Target, the ABM domain-containing protein from Bacteria: MIVVVSQAWTKPGEEHAAAYVALSAEFGACFRDHPGYRGRRLVRGVEDRTHFTHLRYFDSVADYEECTQHPDYQDHLVAMYEHLQPYESYPREFLEVVLDEEGYQG
Starting binder, a nanobody of 116 residues: QVQLQESGGGLVQAGGSLRLSCAASGNTISNWFVGWYRQAPGKEREFVAGILNESTHYADSVKGRFTISRDNAKNTVYLQMNSLKPEDTAVYYCAASEPGSFAPYWGQGTQVTVSS

Co-folded model of the target and the binder:
Amino acid sequence: MIVVVSQAWTKPGEEHAAAYVALSAEFGACFRDHPGYRGRRLVRGVEDRTHFTHLRYFDSVADYEECTQHPDYQDHLVAMYEHLQPYESYPREFLEVVLDEEGYQG
Amino acid sequence: QVQLQESGGGLVQAGGSLRLSCAASGNTISNWFVGWYRQAPGKEREFVAGILNESTHYADSVKGRFTISRDNAKNTVYLQMNSLKPEDTAVYYCAASEPGSFAPYWGQGTQVTVSS
């Protein structure tokens, strides 16, 4: 199982953060139906409220790449740029899960 | 590495039209994100329009008036600006990002001035 890690910084203001989260939620369907998709988390910086990290889990890199070719994914990705800071890049990382423990279910 | 050169800016009366060009050299940008941004005096640079493959997106303030397009044979992206308003006055910048990267290369900008 792999995780694809992406970083993004939105423009200041809850309007831009909310739009980024909504656009991210809307393309979740492109992934959910793919047999190699295993879930995702979109997390937000506690101190830097413009910072987001997206963790997406797949059986393989090829499964991830198939999902990103979906036109609906590309439509939402291009729309996200309106809400992002025009700024520095952080490379997307492809990482292998080497320890996987169940989270607390409270 | 990529260099971007904007052109097509100038002075135009309200209601008029301009076509901006963003010509890329040093690499092919056919599958890259390319966006137009603008910066008015005393304001932050803001998104205007973007294109990624067949997908396009526009800021609400320009929808229906501006059209972004791409000519891959010329390695060039265009912004057709119609029904121009004085509020569209700004320096317009082209930005291009490699696939899998959010680090844009920036052009130097082209001035658009819309007189009333």
């Amino acid at each position: 199982m792999i995780v694809v890690v992406s970083q993004a910084w939105t423009k200041p203001g809850e309007e831009h953060a909310a739009a980024y989260v909504a656009l991210s939620a809307e393309f979740g369907a492109c992934f959910r139906d793919h047999p190699g998709y295993r879930g995702r988390r979109l997390v937000r910086g506690v101190e830097d409220r413009t910072h987001f990290t997206h963790l997406r889990y797949f059986d393989s890199v090829a499964d991830y790449e198939e999902c990103t070719q979906h036109p609906d994914y590309q439509d939402h990705l291009v729309a996200m740029y309106e809400h992002l800071q025009p700024y520095e890049s952080y490379p997307r990382e492809f990482l292998e899960v080497v320890l996987d423990e169940e989270g607390y279910q409270g | 590495q990529v260099q971007l050169q904007e052109s097509g800016g100038g002075l135009v009366q309200a209601g008029g039209s301009l076509r901006l060009s963003c010509a890329a050299s040093g690499n092919t940008i056919s599958n890259w994100f390319v966006g137009w941004y603008r910066q008015a005096p005393g304001k932050e640079r803001e998104f205007v329009a973007g294109i990624l493959n067949e997908s396009t997106h526009y800021a609400d303030s320009v929808k229906g008036r501006f059209t972004i397009s791409r000519d891959n044979a010329k390695n060039t992206v265009y912004l057709q600006m119609n029904s121009l308003k004085p509020e569209d006055t700004a320096v317009y910048y082209c930005a291009a990002s490699e696939p899998g990267s959010f680090a844009p290369y920036w052009g130097q900008g082209t001035q658009v001035t819309v007189s009333s």

ABM domains take their name from antibiotic biosynthesis monooxygenases. The site on this target is mostly one helical stretch, with Q74, L77, V78, Y81 and E82 at its center, and the loop after it, from L84 to R92. It mixes greasy surface (L77, V78, P86), aromatic rings (Y81, Y90) and charge (D75, E82, R92).

Binder residues are numbered straight along the chain, not by an antibody scheme. In the starting binder, F33, F47 and L52 cover the helix, along with N53, S55 and H57 from CDR2. N53 hydrogen-bonds to the target's Q74, S55 to D75 and H57 to E82. From CDR3, F102 rests on L77 and Y81, while S101 and A103 meet S89. W106 sits against P86.

The structures and the binding effects described here are plausible, but all are computed and none has been measured. Each step mutates the best design so far, called the reference.

Step 1. G50D and S55D are made together in CDR2. The binder's G50 only grazes the target's V78, while S55 lies against Q74 and D75 and hydrogen-bonds to D75, both side chain and backbone. What do two acids do here?

Prediction: the pair is deleterious, and the reference stays. The pose changes, D50 still only grazes V78, and D55 has no steady contact with the target. A likely reason is that D55 and the target's D75 are both negative and repel each other.

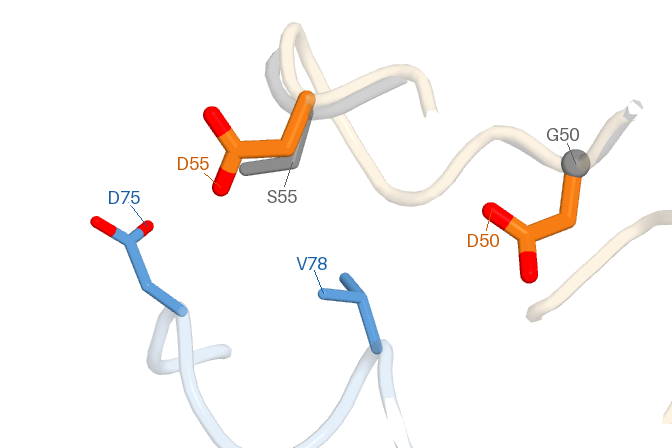
G50D and S55D near the target's V78 and D75, with the old side chains gray, the new ones orange and the target's residues blue. Only one of the repeated predictions is pictured each time, with dashes for its possible hydrogen bonds; the text goes by what most predictions agree on, which may be fewer bonds.

Step 2. S55L and A103P come together. S55 has the D75 hydrogen bonds just described, and A103, in CDR3, touches the target's S89. Can a greasy side chain and a rigid one take over?

Prediction: the double mutant is a far poorer predicted binder, so the reference is unchanged. The model finds no dependable placement, so there are no new contacts to read. Leucine cannot hydrogen-bond through its side chain as serine does, which may contribute, but A103P could matter as much.

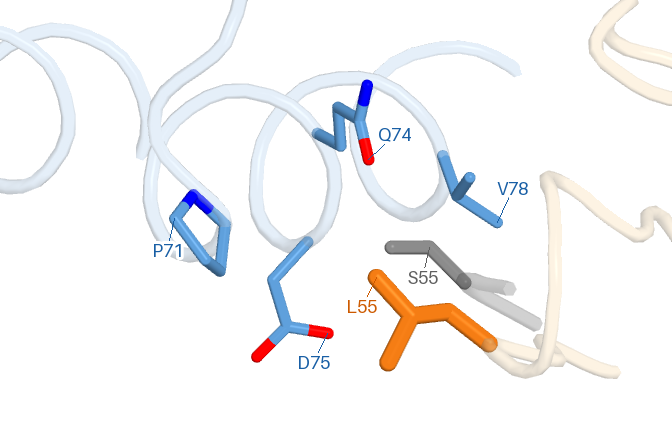
S55L near the target's P71, Q74, D75 and V78.

Step 3. H57Y is a single mutation. The binder's H57 touches V78, A79 and E82 on the target's helix and hydrogen-bonds to E82. Does a larger aromatic ring serve as well?

Prediction: Y57 is much less likely to bind, by the model, and H57 is kept. The new ring meets only V78, and the hydrogen bond to E82 is gone. The pose shifts: F47 loses Y81, L52 loses L77 and S55 loses Q74, while Q1 gains P91 and Y37 gains Y81. Tyrosine's greater size probably disturbs the fit.

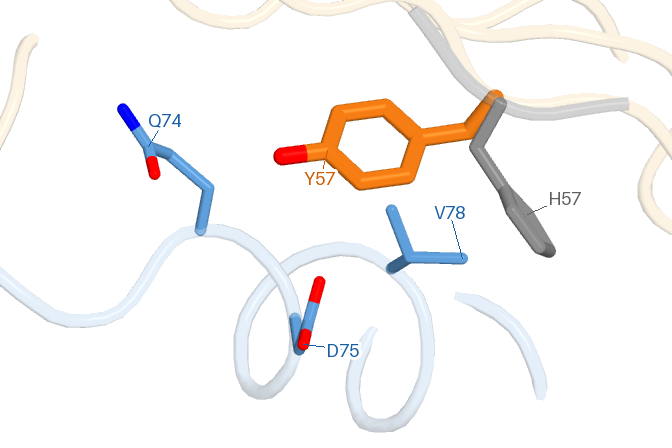
H57Y near the target's Q74, D75 and V78.

Step 4. G50L and T56D are paired. Both old residues, in CDR2, make only slight contact with the target's V78. Is there room for a bigger side chain and a charge?

Prediction: this comes out far behind, and the reference holds. No reliable pose emerges, so the contacts cannot explain the result. One plausible factor is that a charged aspartate suits greasy V78 poorly, though G50L may be equally to blame.

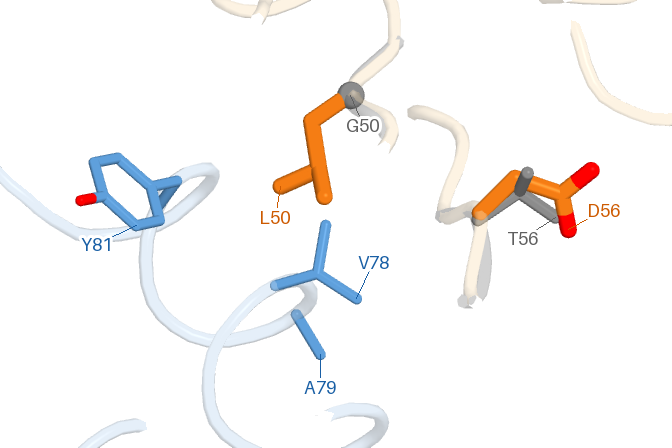
G50L and T56D near the target's V78, A79 and Y81.

Step 5. Three mutations arrive at once: T56I, H57K and F102S. T56 brushes V78, H57 hydrogen-bonds to E82, and F102 lies on the target's L77 and Y81. What happens when all three change?

Prediction: the triple mutant is strongly deleterious and is dropped. Again the model gives no trustworthy placement. Serine is small and polar, so it probably cannot replace phenylalanine's greasy cover over L77 and Y81, but the three effects cannot be separated.

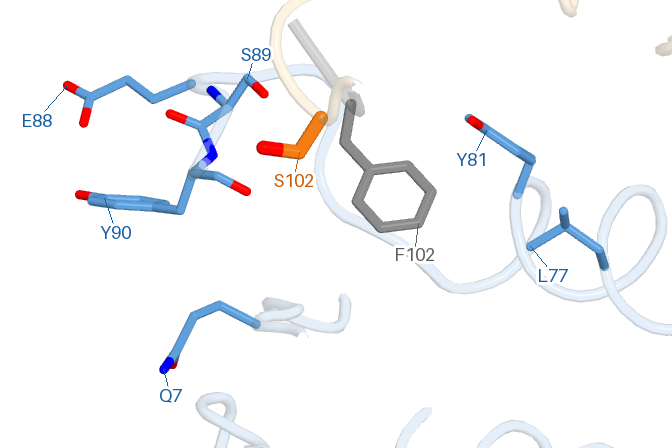
F102S near the target's Q7, L77, Y81, E88, S89 and Y90.

Step 6. N53Q stands alone. The binder's N53 hydrogen-bonds to the target's Q74, and glutamine carries the same amide on a slightly longer side chain. Does the extra length matter?

Prediction: the mutation is neutral, and the reference is retained. Q53 keeps only a light touch on Q74, without the hydrogen bond. That bond therefore seems to add little to the predicted binding.

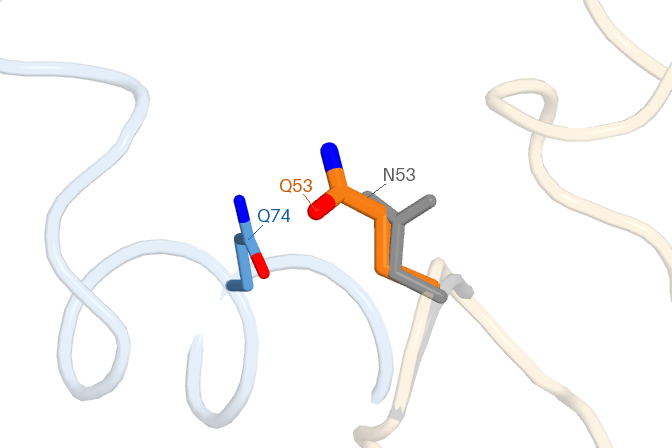
N53Q beside the target's Q74.

Step 7. S55L returns, now with S101A and F102M. S55 bonds to D75, S101 hydrogen-bonds to the target's S89, and F102 covers L77 and Y81. Can plainer side chains hold the site?

Prediction: the trio is a far poorer predicted binder, leaving the reference in place. No pose can be relied on. Leucine and alanine both lack the hydroxyl that serine uses for hydrogen bonding, a likely part of the cost, but F102M is not tested apart from them.

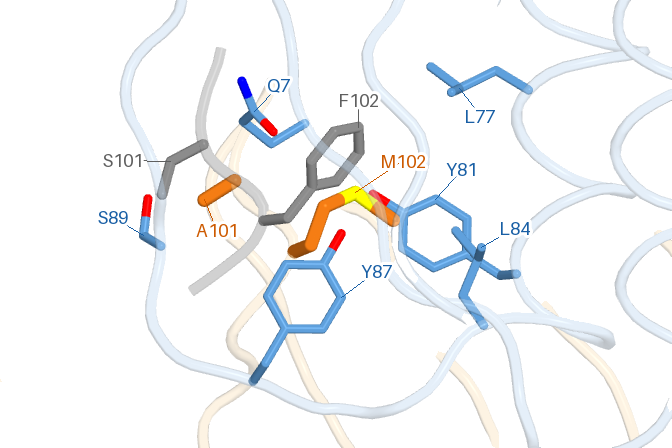
S101A and F102M near the target's Q7, L77, Y81, L84, Y87 and S89.

Step 8. F33Y, T56V and A103V are combined. F33 lies on the target's V78 and Y81, T56 grazes V78, and A103 touches S89. How much do these modest changes in shape and polarity matter?

Prediction: the three together are neutral, and the reference does not move. Y33, V56 and V103 each meet the same target residues as before. The new side chains resemble the old ones in size, which probably explains the small effect.

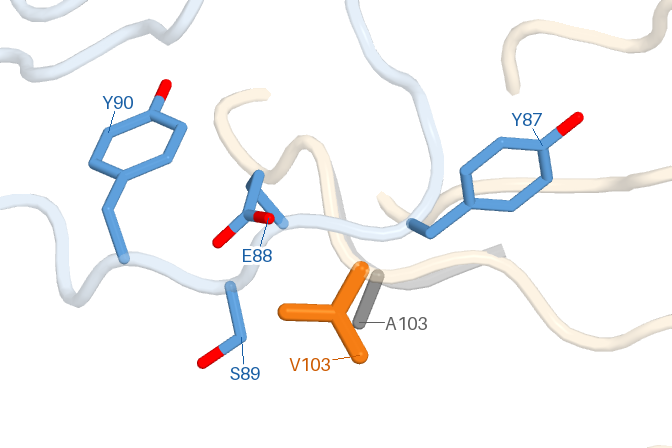
A103V near the target's Y87, E88, S89 and Y90.

Step 9. P99I is made alone in CDR3. The binder's P99 has no steady contact with the target. Does a flexible, greasy side chain find something to do there?

Prediction: I99 is more likely to bind, by the model, and the mutant becomes the reference. The isoleucine settles against T68, and its backbone hydrogen-bonds to the target's R92, while A103 loses its contact with S89. As the only mutation, P99I accounts for the gain, probably by adding greasy contact where there was none.

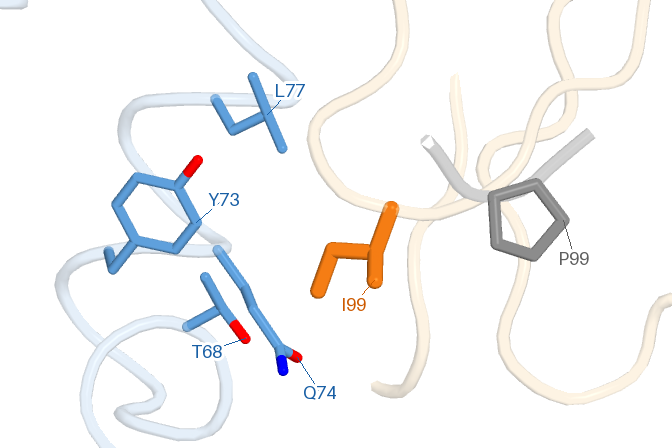
P99I near the target's T68, Y73, Q74 and L77.

Step 10. H57A, I99P and G100D are made together. H57 bonds to E82, I99 has the contacts just gained, and G100 passes close to the target's Y64, Y73, L77 and R92. Could a new charge at 100 make up for the other two changes?

Prediction: the combination falls far behind, and the reference keeps I99. D100 does form a salt bridge with R56 and hydrogen bonds to Y64 and Y73. But A57 reaches only V78, and P99 keeps the backbone bond to R92 without touching T68. The new polar contacts apparently do not repay what is lost.

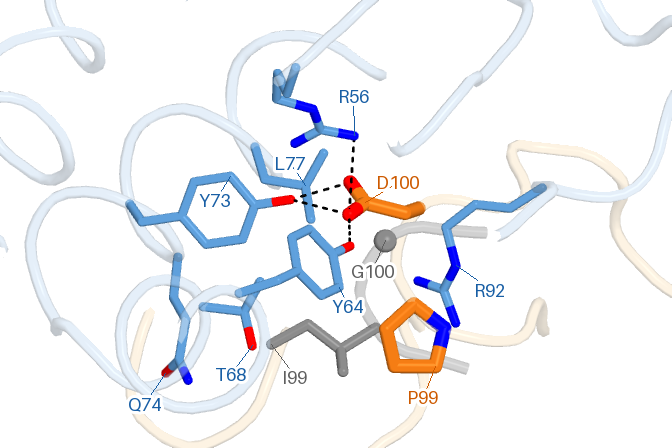
I99P and G100D near the target's R56, Y64, T68, Y73, Q74, L77 and R92.

Step 11. G50E and G100F replace two glycines of the binder. G50 skims V78, and G100 lies close to Y64, Y73, L77 and R92 on the target. Do larger side chains improve either spot?

Prediction: the pair is heavily deleterious and is not kept. The model offers no firm pose. Phenylalanine is far bulkier than glycine and may not fit among those residues, though the acid at 50 could also contribute.

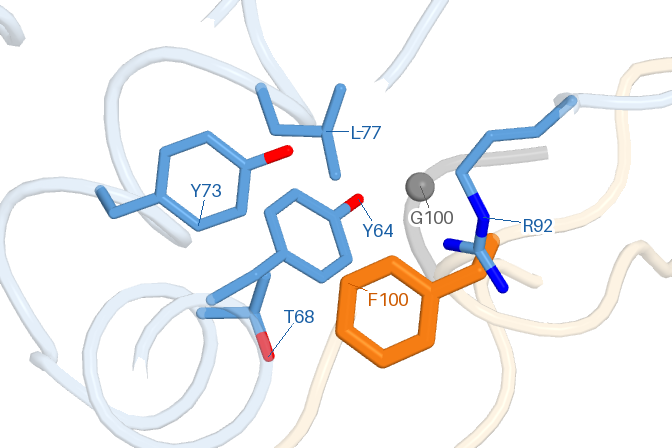
G100F near the target's Y64, T68, Y73, L77 and R92.

Step 12. I51A, A59E and P104I are tried together. I51 lightly touches the target's V78, A59 lightly touches E82, and P104 lightly touches P86. What is the net effect?

Prediction: the triple mutant is a poorer predicted binder, so the reference stands. I104 now rests on Y81 and P86, while A51 and E59 touch the same residues as before. E59 places a negative charge beside the target's negative E82, a possible reason, but the contacts do not settle it.

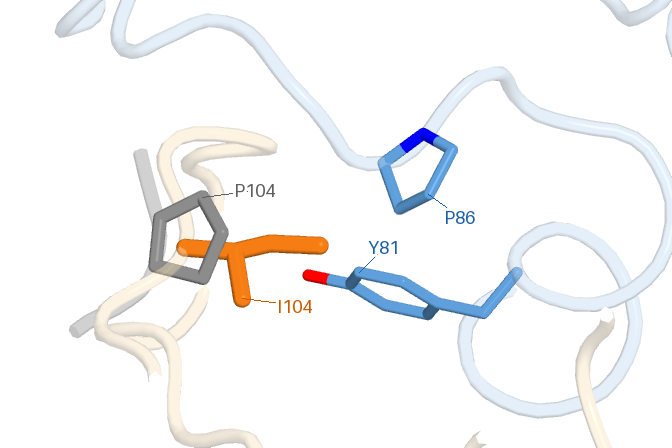
P104I near the target's Y81 and P86.

Step 13. G50S and F102D are paired. G50 grazes V78, and F102 now lies among A8, L77, Y81 and L84 of the target. Can polar groups do better at these two positions?

Prediction: no, the pair comes out behind, and F102 remains. The pose is different. S50 hydrogen-bonds to Q74, while D102 turns to Y20, S24, H54, M80 and R56, with a salt bridge to R56. An acid suits the greasy surroundings of F102 poorly, which may be why the old pose is lost.

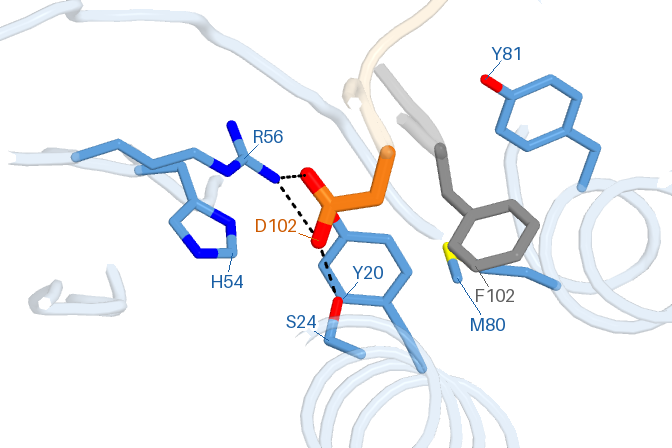
F102D near the target's Y20, S24, H54, R56, M80 and Y81.

Step 14. G50Y and G100L enlarge the same two glycines in another way. G50 has its slight contact with V78, and G100 its light ones with Y64, Y73, L77 and R92. Does greasy bulk help?

Prediction: the double mutant is much less likely to bind, by the model, and the reference is unchanged. No pose is dependable enough to interpret. Both side chains are much larger than glycine, so crowding is a reasonable guess, at either position or both.

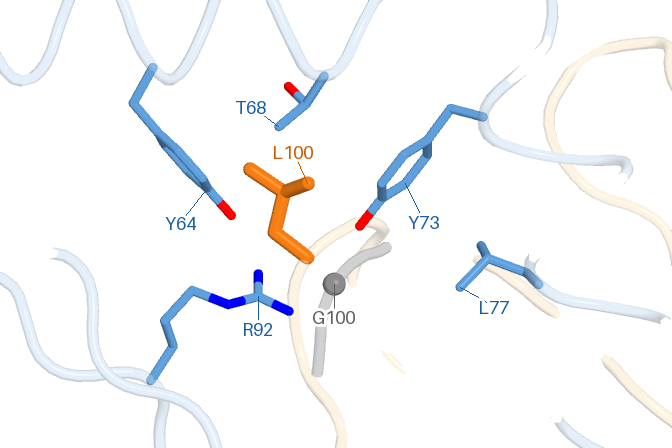
G100L near the target's Y64, T68, Y73, L77 and R92.

Step 15. N53G, A103S and P104L are made together. N53 lies on the target's Q74 and hydrogen-bonds to it, while A103 only skims S89 and P104 only skims P86. Is losing the asparagine worth the two CDR3 changes?

Prediction: the set is beneficial and becomes the reference. G53 keeps just a slight contact with Q74. S103 meets S89 and hydrogen-bonds to the backbone of Y90, and L104 lies against P86. The likely gain is in CDR3, from serine's polarity and leucine's greasy bulk, but the shares are not isolated.

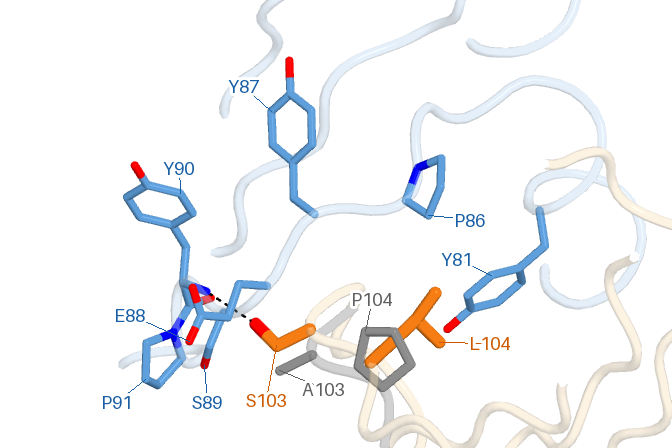
A103S and P104L near the target's Y81, P86, Y87, E88, S89, Y90 and P91.

Step 16. S55M and G100E are combined. S55 holds D75 by hydrogen bonds, and G100 lies near S6, R56, Y64, Y73, L77 and R92 of the target. Does a longer acid pay off here?

Prediction: the pair is far behind, and the reference stays. E100 forms a salt bridge with R56 and hydrogen bonds to Y64 and Y73. M55 touches P71, Q74 and D75, but its side chain cannot replace serine's hydrogen bonds to D75, a probable part of the loss.

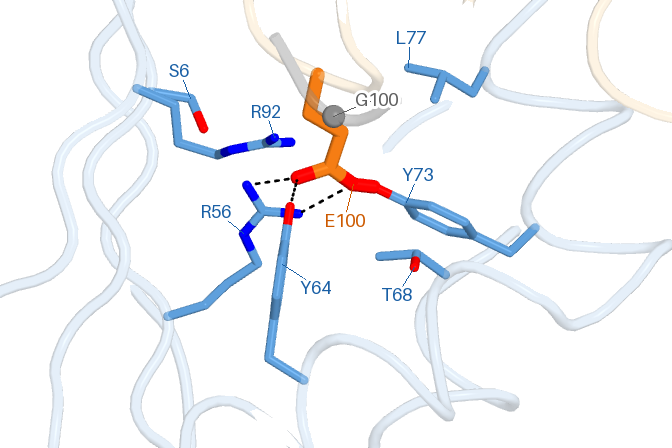
G100E near the target's S6, R56, Y64, T68, Y73, L77 and R92.

Step 17. G100A and L104R are next. G100 has the same light contacts, and L104 lies against the target's P86. Does a small side chain at 100 fit, and a charged one at 104?

Prediction: the combination is strongly deleterious, so both old residues remain. R104 leaves P86 for Y81 and S89, and A100 only brushes Y64, R92 and F94. S55 also loses Q74 and its bond to the backbone of D75. Trading a greasy side chain for a charged one beside P86 is a likely cost, with G100A's part unknown.

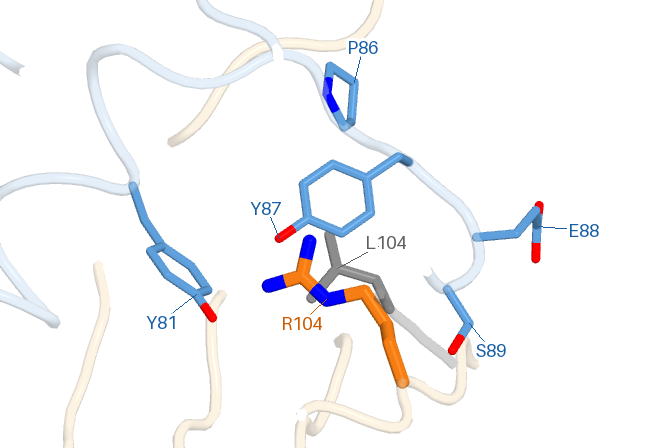
L104R near the target's Y81, P86, Y87, E88 and S89.

Step 18. G53N and S101D are made together. G53 only skims the target's Q74, and S101 hydrogen-bonds to Y81 through its backbone. What do a restored amide and a new acid bring?

Prediction: the pair comes out ahead and becomes the reference. N53 again touches and hydrogen-bonds to Q74. D101 keeps the backbone bond to Y81, adds a hydrogen bond to the backbone of R92 and lies against that residue. Its negative charge probably suits the positive R92, though the two mutations are not tested separately.

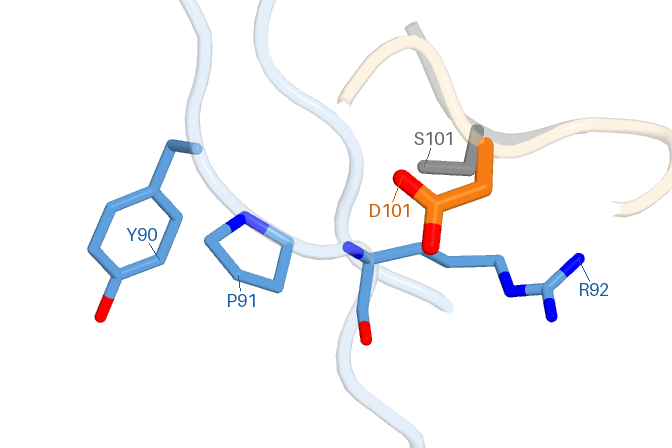
S101D near the target's Y90, P91 and R92.

This last reference is the best design overall: QVQLQESGGGLVQAGGSLRLSCAASGNTISNWFVGWYRQAPGKEREFVAGILNESTHYADSVKGRFTISRDNAKNTVYLQMNSLKPEDTAVYYCAASEIGDFSLYWGQGTQVTVSS

It differs from the start by P99I, S101D, A103S and P104L, and is predicted to be a far better binder.

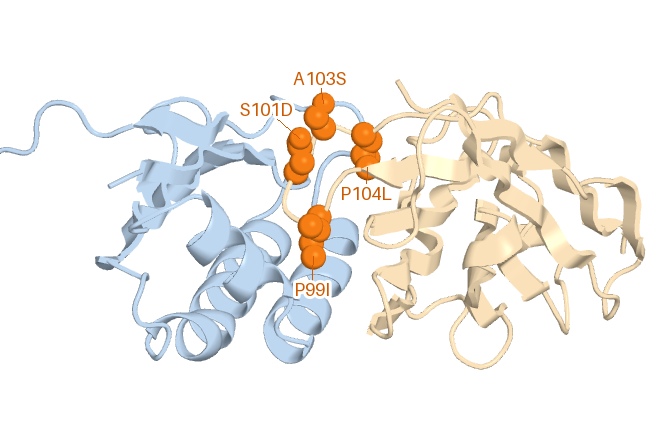
The whole final complex, with the target pale blue, the binder pale orange and the side chains that differ from the start as orange spheres.

What does this target want from a binder? Along the helix, the predictions favor greasy side chains over L77, V78 and Y81, supplied by F33, F47, L52 and F102. Every replacement of F102 falls behind, though always with partners; tyrosine at 33 is tolerated. Position 55 favors a small hydroxyl that can bond to D75: aspartate, leucine and methionine all lose there, again in company. H57, which bonds to E82, is best kept. Tyrosine alone is costly there, and lysine and alanine appear only in losing sets.

Position 53 is forgiving. Glutamine is neutral, and both glycine and asparagine occur in improving sets. Near the loop, isoleucine at 99 is the clearest gain, since it is tested alone. Aspartate at 101, near R92, serine at 103 and leucine at 104, against P86, are favored with less certainty, because each arrives with partners.

The predictions advise against filling G50 or G100: every set that does so loses, even when an acid at 100 gains a salt bridge with R56, though neither position is tested alone. They also give reason for caution about acids near D75 and E82, and about charge beside P86. A new contact is not a gain in itself; it has to come without giving up those that already hold the binder in place.